A helical minibinder against a diatom acylphosphatase-like protein

The starting design was a 90-residue minibinder that laid its second and third helices against the C-terminal stretch of an acylphosphatase-like domain-containing protein from a diatom (Bacillariophyta). All structures here were predicted, and the binding outcomes were computed from them, not measured.

Target: MGHASAFLVTPRSSTSPPTTSGNTALFLASTDHGDDDFVAKRIIVKGDVQGGYYRSCVLNEAGRFRRLVGTMSPPDDTDTAEIYVEGNSKMVEGFVRWCKRSKVGMSQVVGVEEVRDEEPTGLYDDFYCKTH

Starting binder: PPEARRALRIERRRLMRMLRRLMAKENPSEEDLEEIIREWLRVLRAFRGFRDAREERREFQRELKRFVRRAHRQSRERERRRRRRRRRRQ

The binder's Trp40, Leu41, Leu64, Lys65 and Val68 gathered around target Thr121, Leu123 and Tyr124. Around this patch, binder Glu34, Arg48 and Arg69 formed salt bridges with target Lys130, Glu119 and Asp125, respectively. Each mutant was made from, and compared with, the working design, the best one so far.

1. Glu30Leu/Arg57Ala/Ser75Gly/Glu79Gln. Glu30 had grazed the target's last residues, Ser75 and Glu79 had met target Thr131, and Arg57 had no steady partner. The mutant came out far behind in the prediction, with no reliable placement. Glycine may have cost both a hydrogen bond and helix stability, though its effect was not isolated.

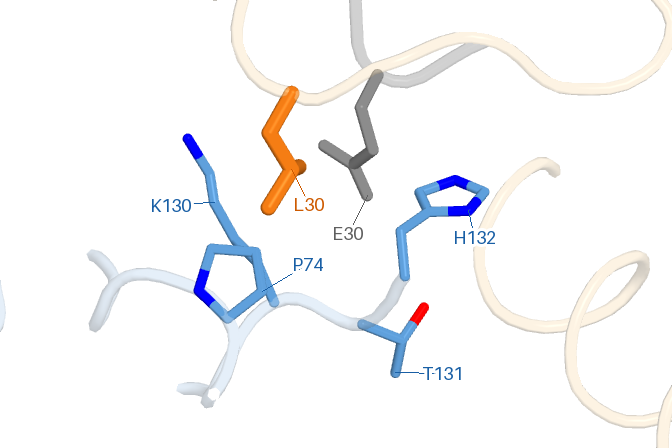
Glu30Leu on the earlier pose near target Lys130, Thr131 and His132, with the old side chain gray, the new one orange and target residues blue. Each close-up shows one of several predicted models, with close polar atoms joined by dashes; a bond that most other predictions lack is treated as absent in the text.

2. Arg45Tyr/Gln61Ile/Arg78Thr/Arg82Glu. Gln61 had hydrogen-bonded to the backbone of target Gly122, while the arginines made marginal contact at most. Computed binding went down sharply, and docking became uncertain. Isoleucine cannot make that bond, and β-branched residues suit helices poorly, so either could have contributed.

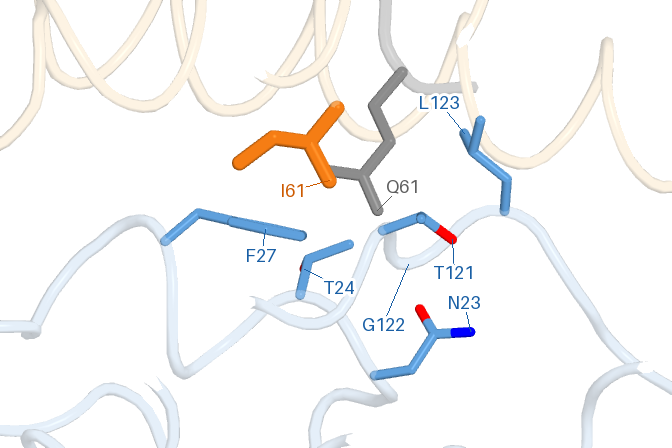
Gln61Ile on the earlier pose, near target Thr121, Gly122 and Leu123.

3. Glu30Ser/Glu34Asp/Arg48Pro/Glu79Arg. Glu34 and Arg48 had paired with target Lys130 and Glu119, Glu79 had rested on target Thr131, and Glu30 was peripheral. The set was predicted to be highly deleterious. Ser30 touched Lys130 and Asp34 kept its bridge, but Pro48 and Arg79 found no steady partners. The binder shifted and lost hydrogen bonds to the target backbone, perhaps because the Arg48 anchor was gone.

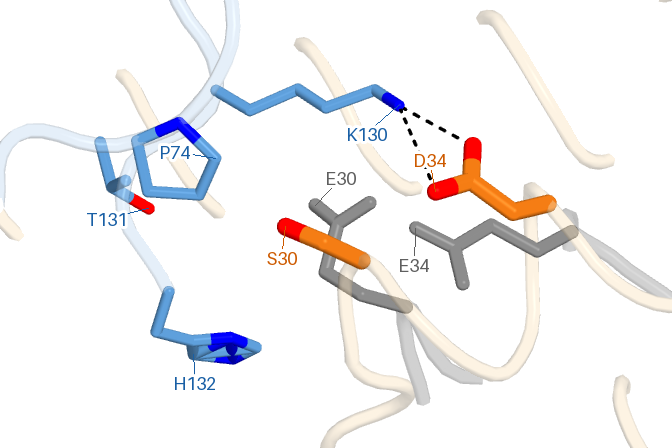
Glu30Ser and Glu34Asp beside target Pro74, Lys130, Thr131 and His132.

4. Leu41Asn/Leu44Phe/Arg48Asp/Lys65Arg. The leucines had lain at target Thr121, Leu44 only loosely, with Arg48 at target Glu119 and Lys65 against target Leu123. These substitutions were predicted to weaken binding greatly, leaving no dependable model of the complex. Turning a salt bridge into an acid facing an acid was one plausible cause.

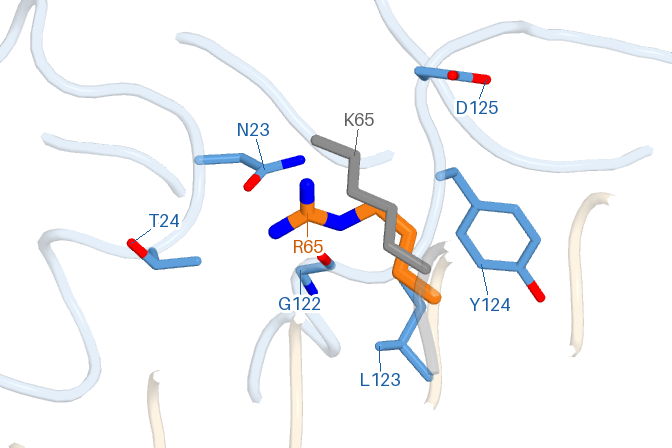
Lys65Arg on the earlier pose, near target Leu123, Tyr124 and Asp125.

5. Arg48Leu. This loop arginine had formed a salt bridge with target Glu119. The mutant came out behind in the prediction. It adopted a different pose, with Leu48 just brushing target Thr10, suggesting that the charge pair had helped locate the binder.

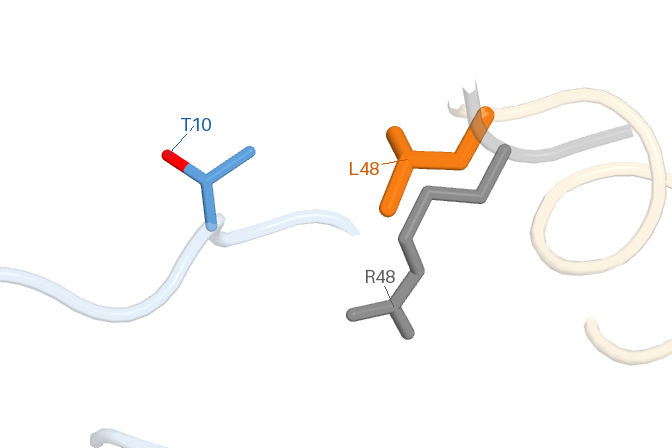
Arg48Leu near target Thr10, with the old binder laid onto the new pose.

6. Ala4Glu/Leu44Arg/His72Leu/Ser75Asn. Ala4 had no steady contact, Leu44 had skimmed target Pro120 and Thr121, His72 had leaned on target Tyr128, and Ser75 had hydrogen-bonded to target Thr131. Computed binding went up, and this became the working design. Arg44 bridged to target Glu119 and hydrogen-bonded to the Pro120 and Thr121 backbone, while Leu72 reached both Tyr124 and Tyr128 of the target. Glu4 stayed free and Asn75 made only slight contact. As the pose shifted, binder Arg73 gained a bridge to target Asp125, while Trp40 and Gln61 lost their bonds to the target backbone. Arginine seemed well suited to the acidic loop and leucine to the aromatic rings, but neither could be credited alone.

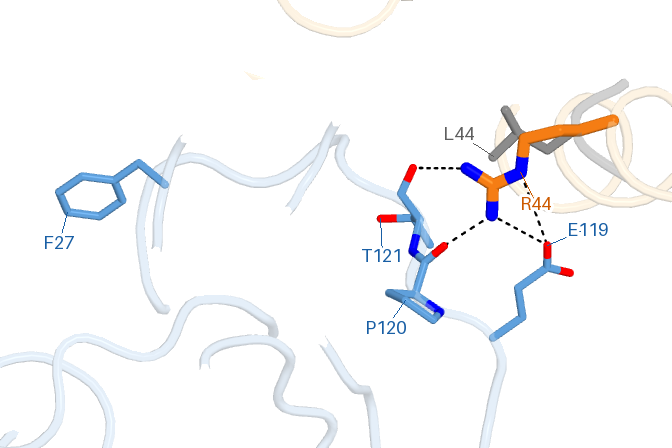
Leu44Arg beside target Glu119, Pro120 and Thr121.

7. Glu34Asp/Leu41Arg/Arg44Glu/Leu72Ala. Glu34 had paired with target Lys130, Leu41 and Arg44 had held the target's Glu119–Thr121 loop, and Leu72 had spanned the two target tyrosines. The combination was predicted to be severely damaging. In a shifted pose, Asp34 kept its bridge, and Arg41 reached target Glu118 and Tyr84 but approached the like-charged target Arg42. Glu44 lost its hold and Ala72 retained only Tyr128, losses that probably outweighed the new bonds.

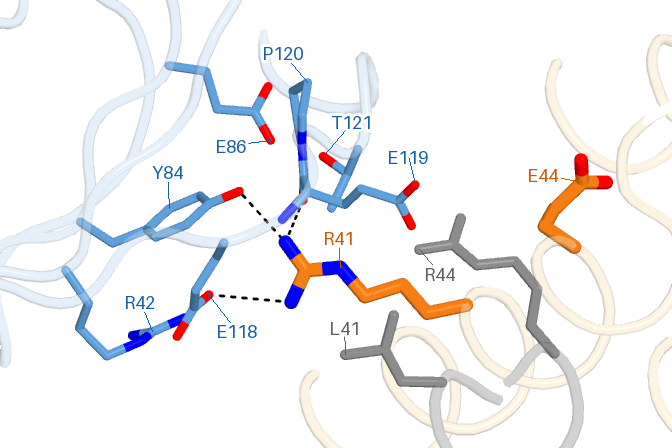
Leu41Arg and Arg44Glu near target Arg42, Tyr84, Glu118, Glu119 and Thr121.

8. Glu34Thr/Arg54Gln/Asn75Met/Glu79Tyr. Glu34 had bridged to target Lys130, Asn75 and Glu79 had bordered target Thr131, and Arg54 had no regular contact. The mutant fell far behind in the prediction and could not be placed convincingly. Removing the acid at 34 was a likely contributor.

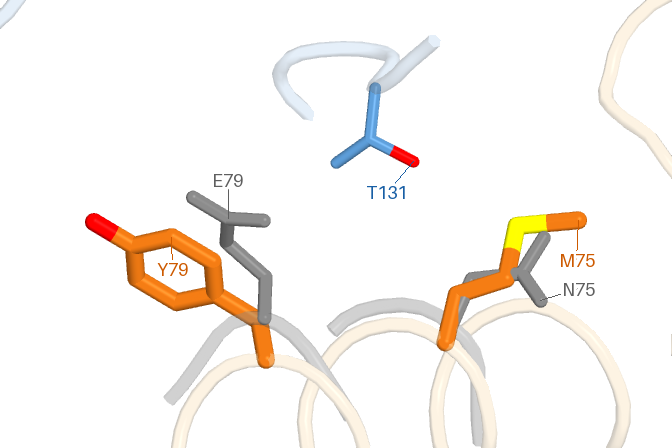
Asn75Met and Glu79Tyr on the earlier pose, beside target Thr131.

9. Arg45Lys/Leu64Ile/Lys65Asp/Arg73Lys. The arginines had paired with target Glu119 and Asp125, respectively, and Leu64 and Lys65 had flanked target Leu123. Computed binding dropped steeply, with no trustworthy pose. Aspartate was the least conservative replacement, lacking the long aliphatic stem that lysine can lay against a leucine.

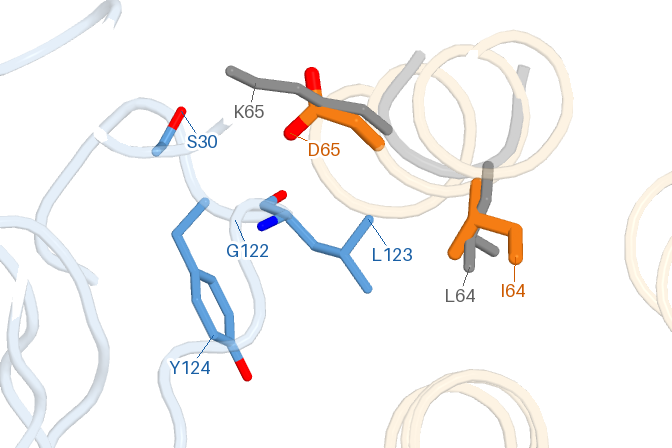
Leu64Ile and Lys65Asp on the earlier pose, near target Gly122, Leu123 and Tyr124.

10. Leu41Ala/Arg48Lys/Gln61Leu/Lys65Glu. Leu41, Arg48 and Lys65 had contacted target Thr121, Glu119 and Leu123, respectively, and Gln61 only skirted that loop. The prediction was strongly deleterious and the binder's position unresolved. Less packing at 41 and an added acid near an acidic stretch may both have mattered.

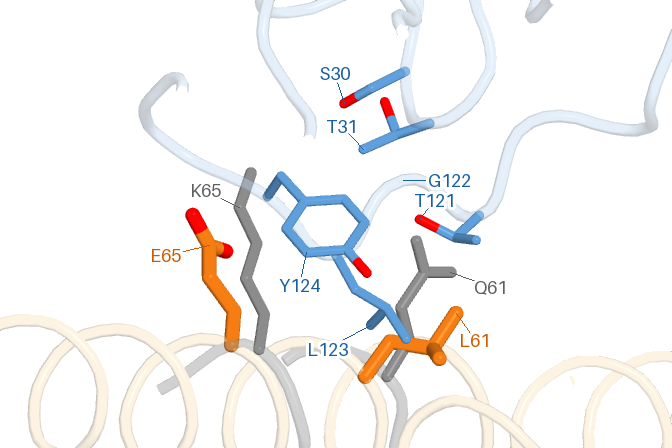
Gln61Leu and Lys65Glu on the earlier pose, near target Thr121, Gly122 and Leu123.

11. Arg44Tyr. Arg44 had engaged both the carboxylate of target Glu119 and the neighboring backbone. This substitution alone was predicted to weaken binding drastically, and no well-defined complex emerged. A rigid, neutral ring presumably could neither pair with the acid nor reproduce the guanidinium's hydrogen bonds.

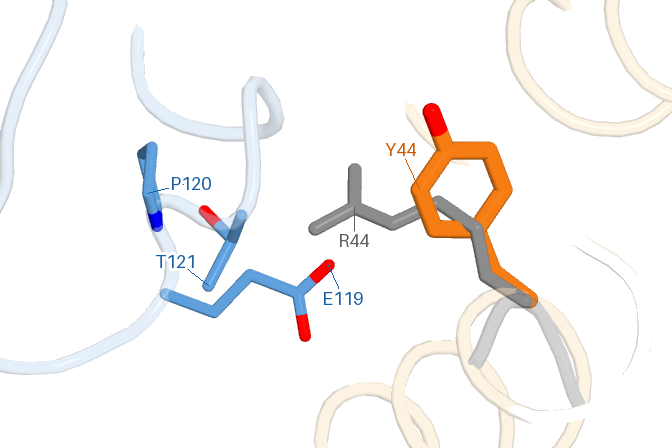
Arg44Tyr on the earlier pose, beside target Glu119, Pro120 and Thr121.

12. Leu41Phe/Lys65Arg/Leu72Ala/Arg73Met. These positions had touched, in order, target Thr121, Leu123, the tyrosine pair and Asp125. The mutant came out far behind, with no credible predicted pose. It gave up nonpolar bulk at 72 and charge at 73 together, so the cause remained open.

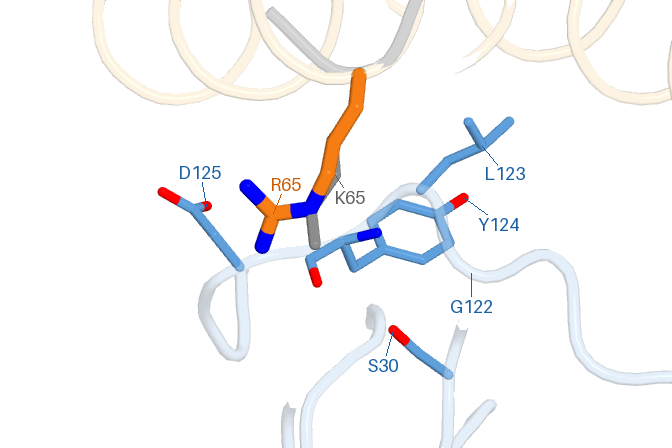
Lys65Arg on the earlier pose, near target Leu123, Tyr124 and Asp125.

13. Glu34Val. Glu34 had formed the salt bridge to target Lys130. Computed binding went down heavily, and the binder had no assured placement. That bridge was probably an important anchor, although valine's poor helix propensity could have added to the loss.

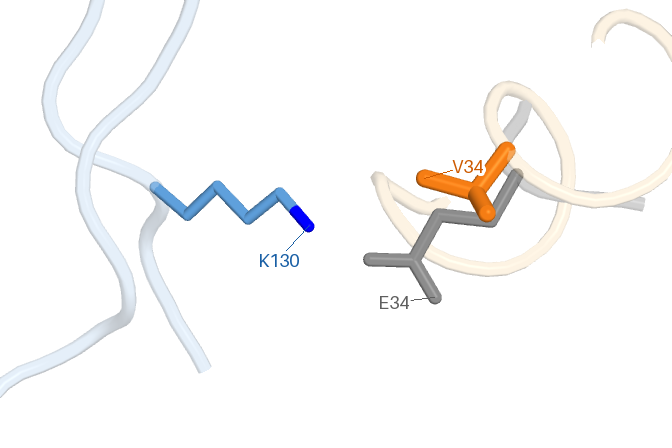
Glu34Val on the earlier pose, beside target Lys130.

14. Glu30Met/Glu34Tyr/Trp40Tyr/Lys65Tyr. Both glutamates had contacted target Lys130, while Trp40 and Lys65 had pressed against target Leu123. The set was predicted to be very damaging and gave no reliable docking. Once again the acid at 34 was missing, which might have sufficed.

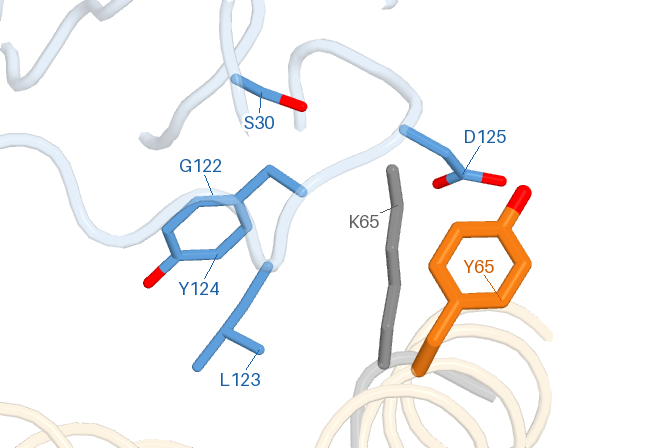
Lys65Tyr on the earlier pose, near target Leu123, Tyr124 and Asp125.

15. Glu30Ser. Glu30 had rested against target Lys130 without forming a salt bridge. The substitution was predicted to be beneficial and was carried into the working design. Ser30 nestled against target Pro74 and hydrogen-bonded to target Lys130, and its backbone bonded to that of target His132. Binder Asn75 also gained a hydrogen bond to target Thr131. The smaller side chain probably let the target's tail approach more closely. Its presence in mutant 3, on the starting background, showed how a useful substitution can be hidden in a losing set.

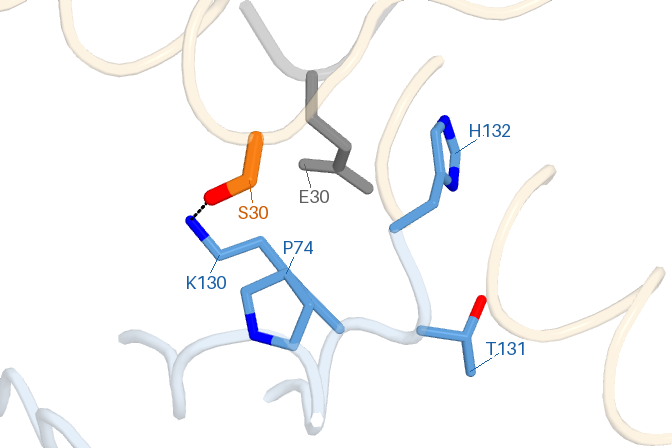
Glu30Ser among target Pro74, Lys130, Thr131 and His132.

16. Leu72Phe. Leu72 now sat among target Thr71, Tyr124, Tyr128 and Lys130. Phenylalanine was predicted to weaken binding. It touched the same residues, but the pose moved: binder Ser30 lost its Pro74 contact and Lys130 hydrogen bond while gaining a bond to the His132 backbone, and binder Trp40 left target Thr121. The ring was probably too bulky to fit without displacing the binder.

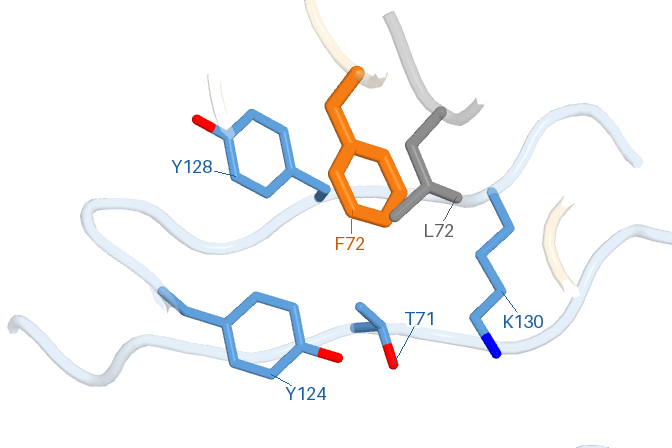
Leu72Phe among target Thr71, Tyr124, Tyr128 and Lys130.

The best design was mutant 15, carrying Ala4Glu/Glu30Ser/Leu44Arg/His72Leu/Ser75Asn. It came out far ahead of the start in the prediction, with a confidently modelled interface.

Final binder: PPEERRALRIERRRLMRMLRRLMAKENPSSEDLEEIIREWLRVRRAFRGFRDAREERREFQRELKRFVRRALRQNRERERRRRRRRRRRQ

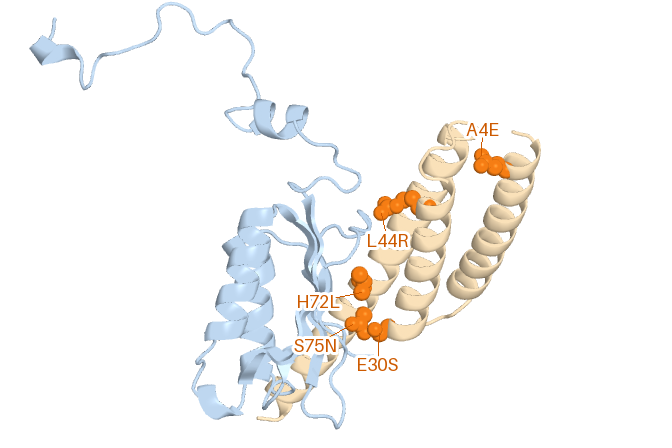
The whole final complex, with the target pale blue, the binder pale orange and side chains that differ from the start as orange spheres.

The predictions favored a nonpolar center with matched charges on either side. Binder Ile37, Trp40, Leu41, Leu64, Val68 and the stem of Lys65 covered target Thr121, Leu123 and Tyr124, and a medium-sized leucine at 72 fitted against the tyrosines. Binder arginines 44, 45 and 48 met target Glu119, while arginines 69 and 76 met target Asp125 and Asp126. Binder Glu34 paired with target Arg42 and Lys130, and the small polar Ser30, together with Asn27 and Asn75, held the target's tail.

Single substitutions gave the firmest guidance: the predictions favored arginine at 44 and 48, glutamate at 34, serine at 30 and leucine at 72. They argued against neutralizing those charged anchors or putting phenylalanine at 72. Acids facing the target's acidic loop also looked unfavorable, though they were tested only in combination with other changes.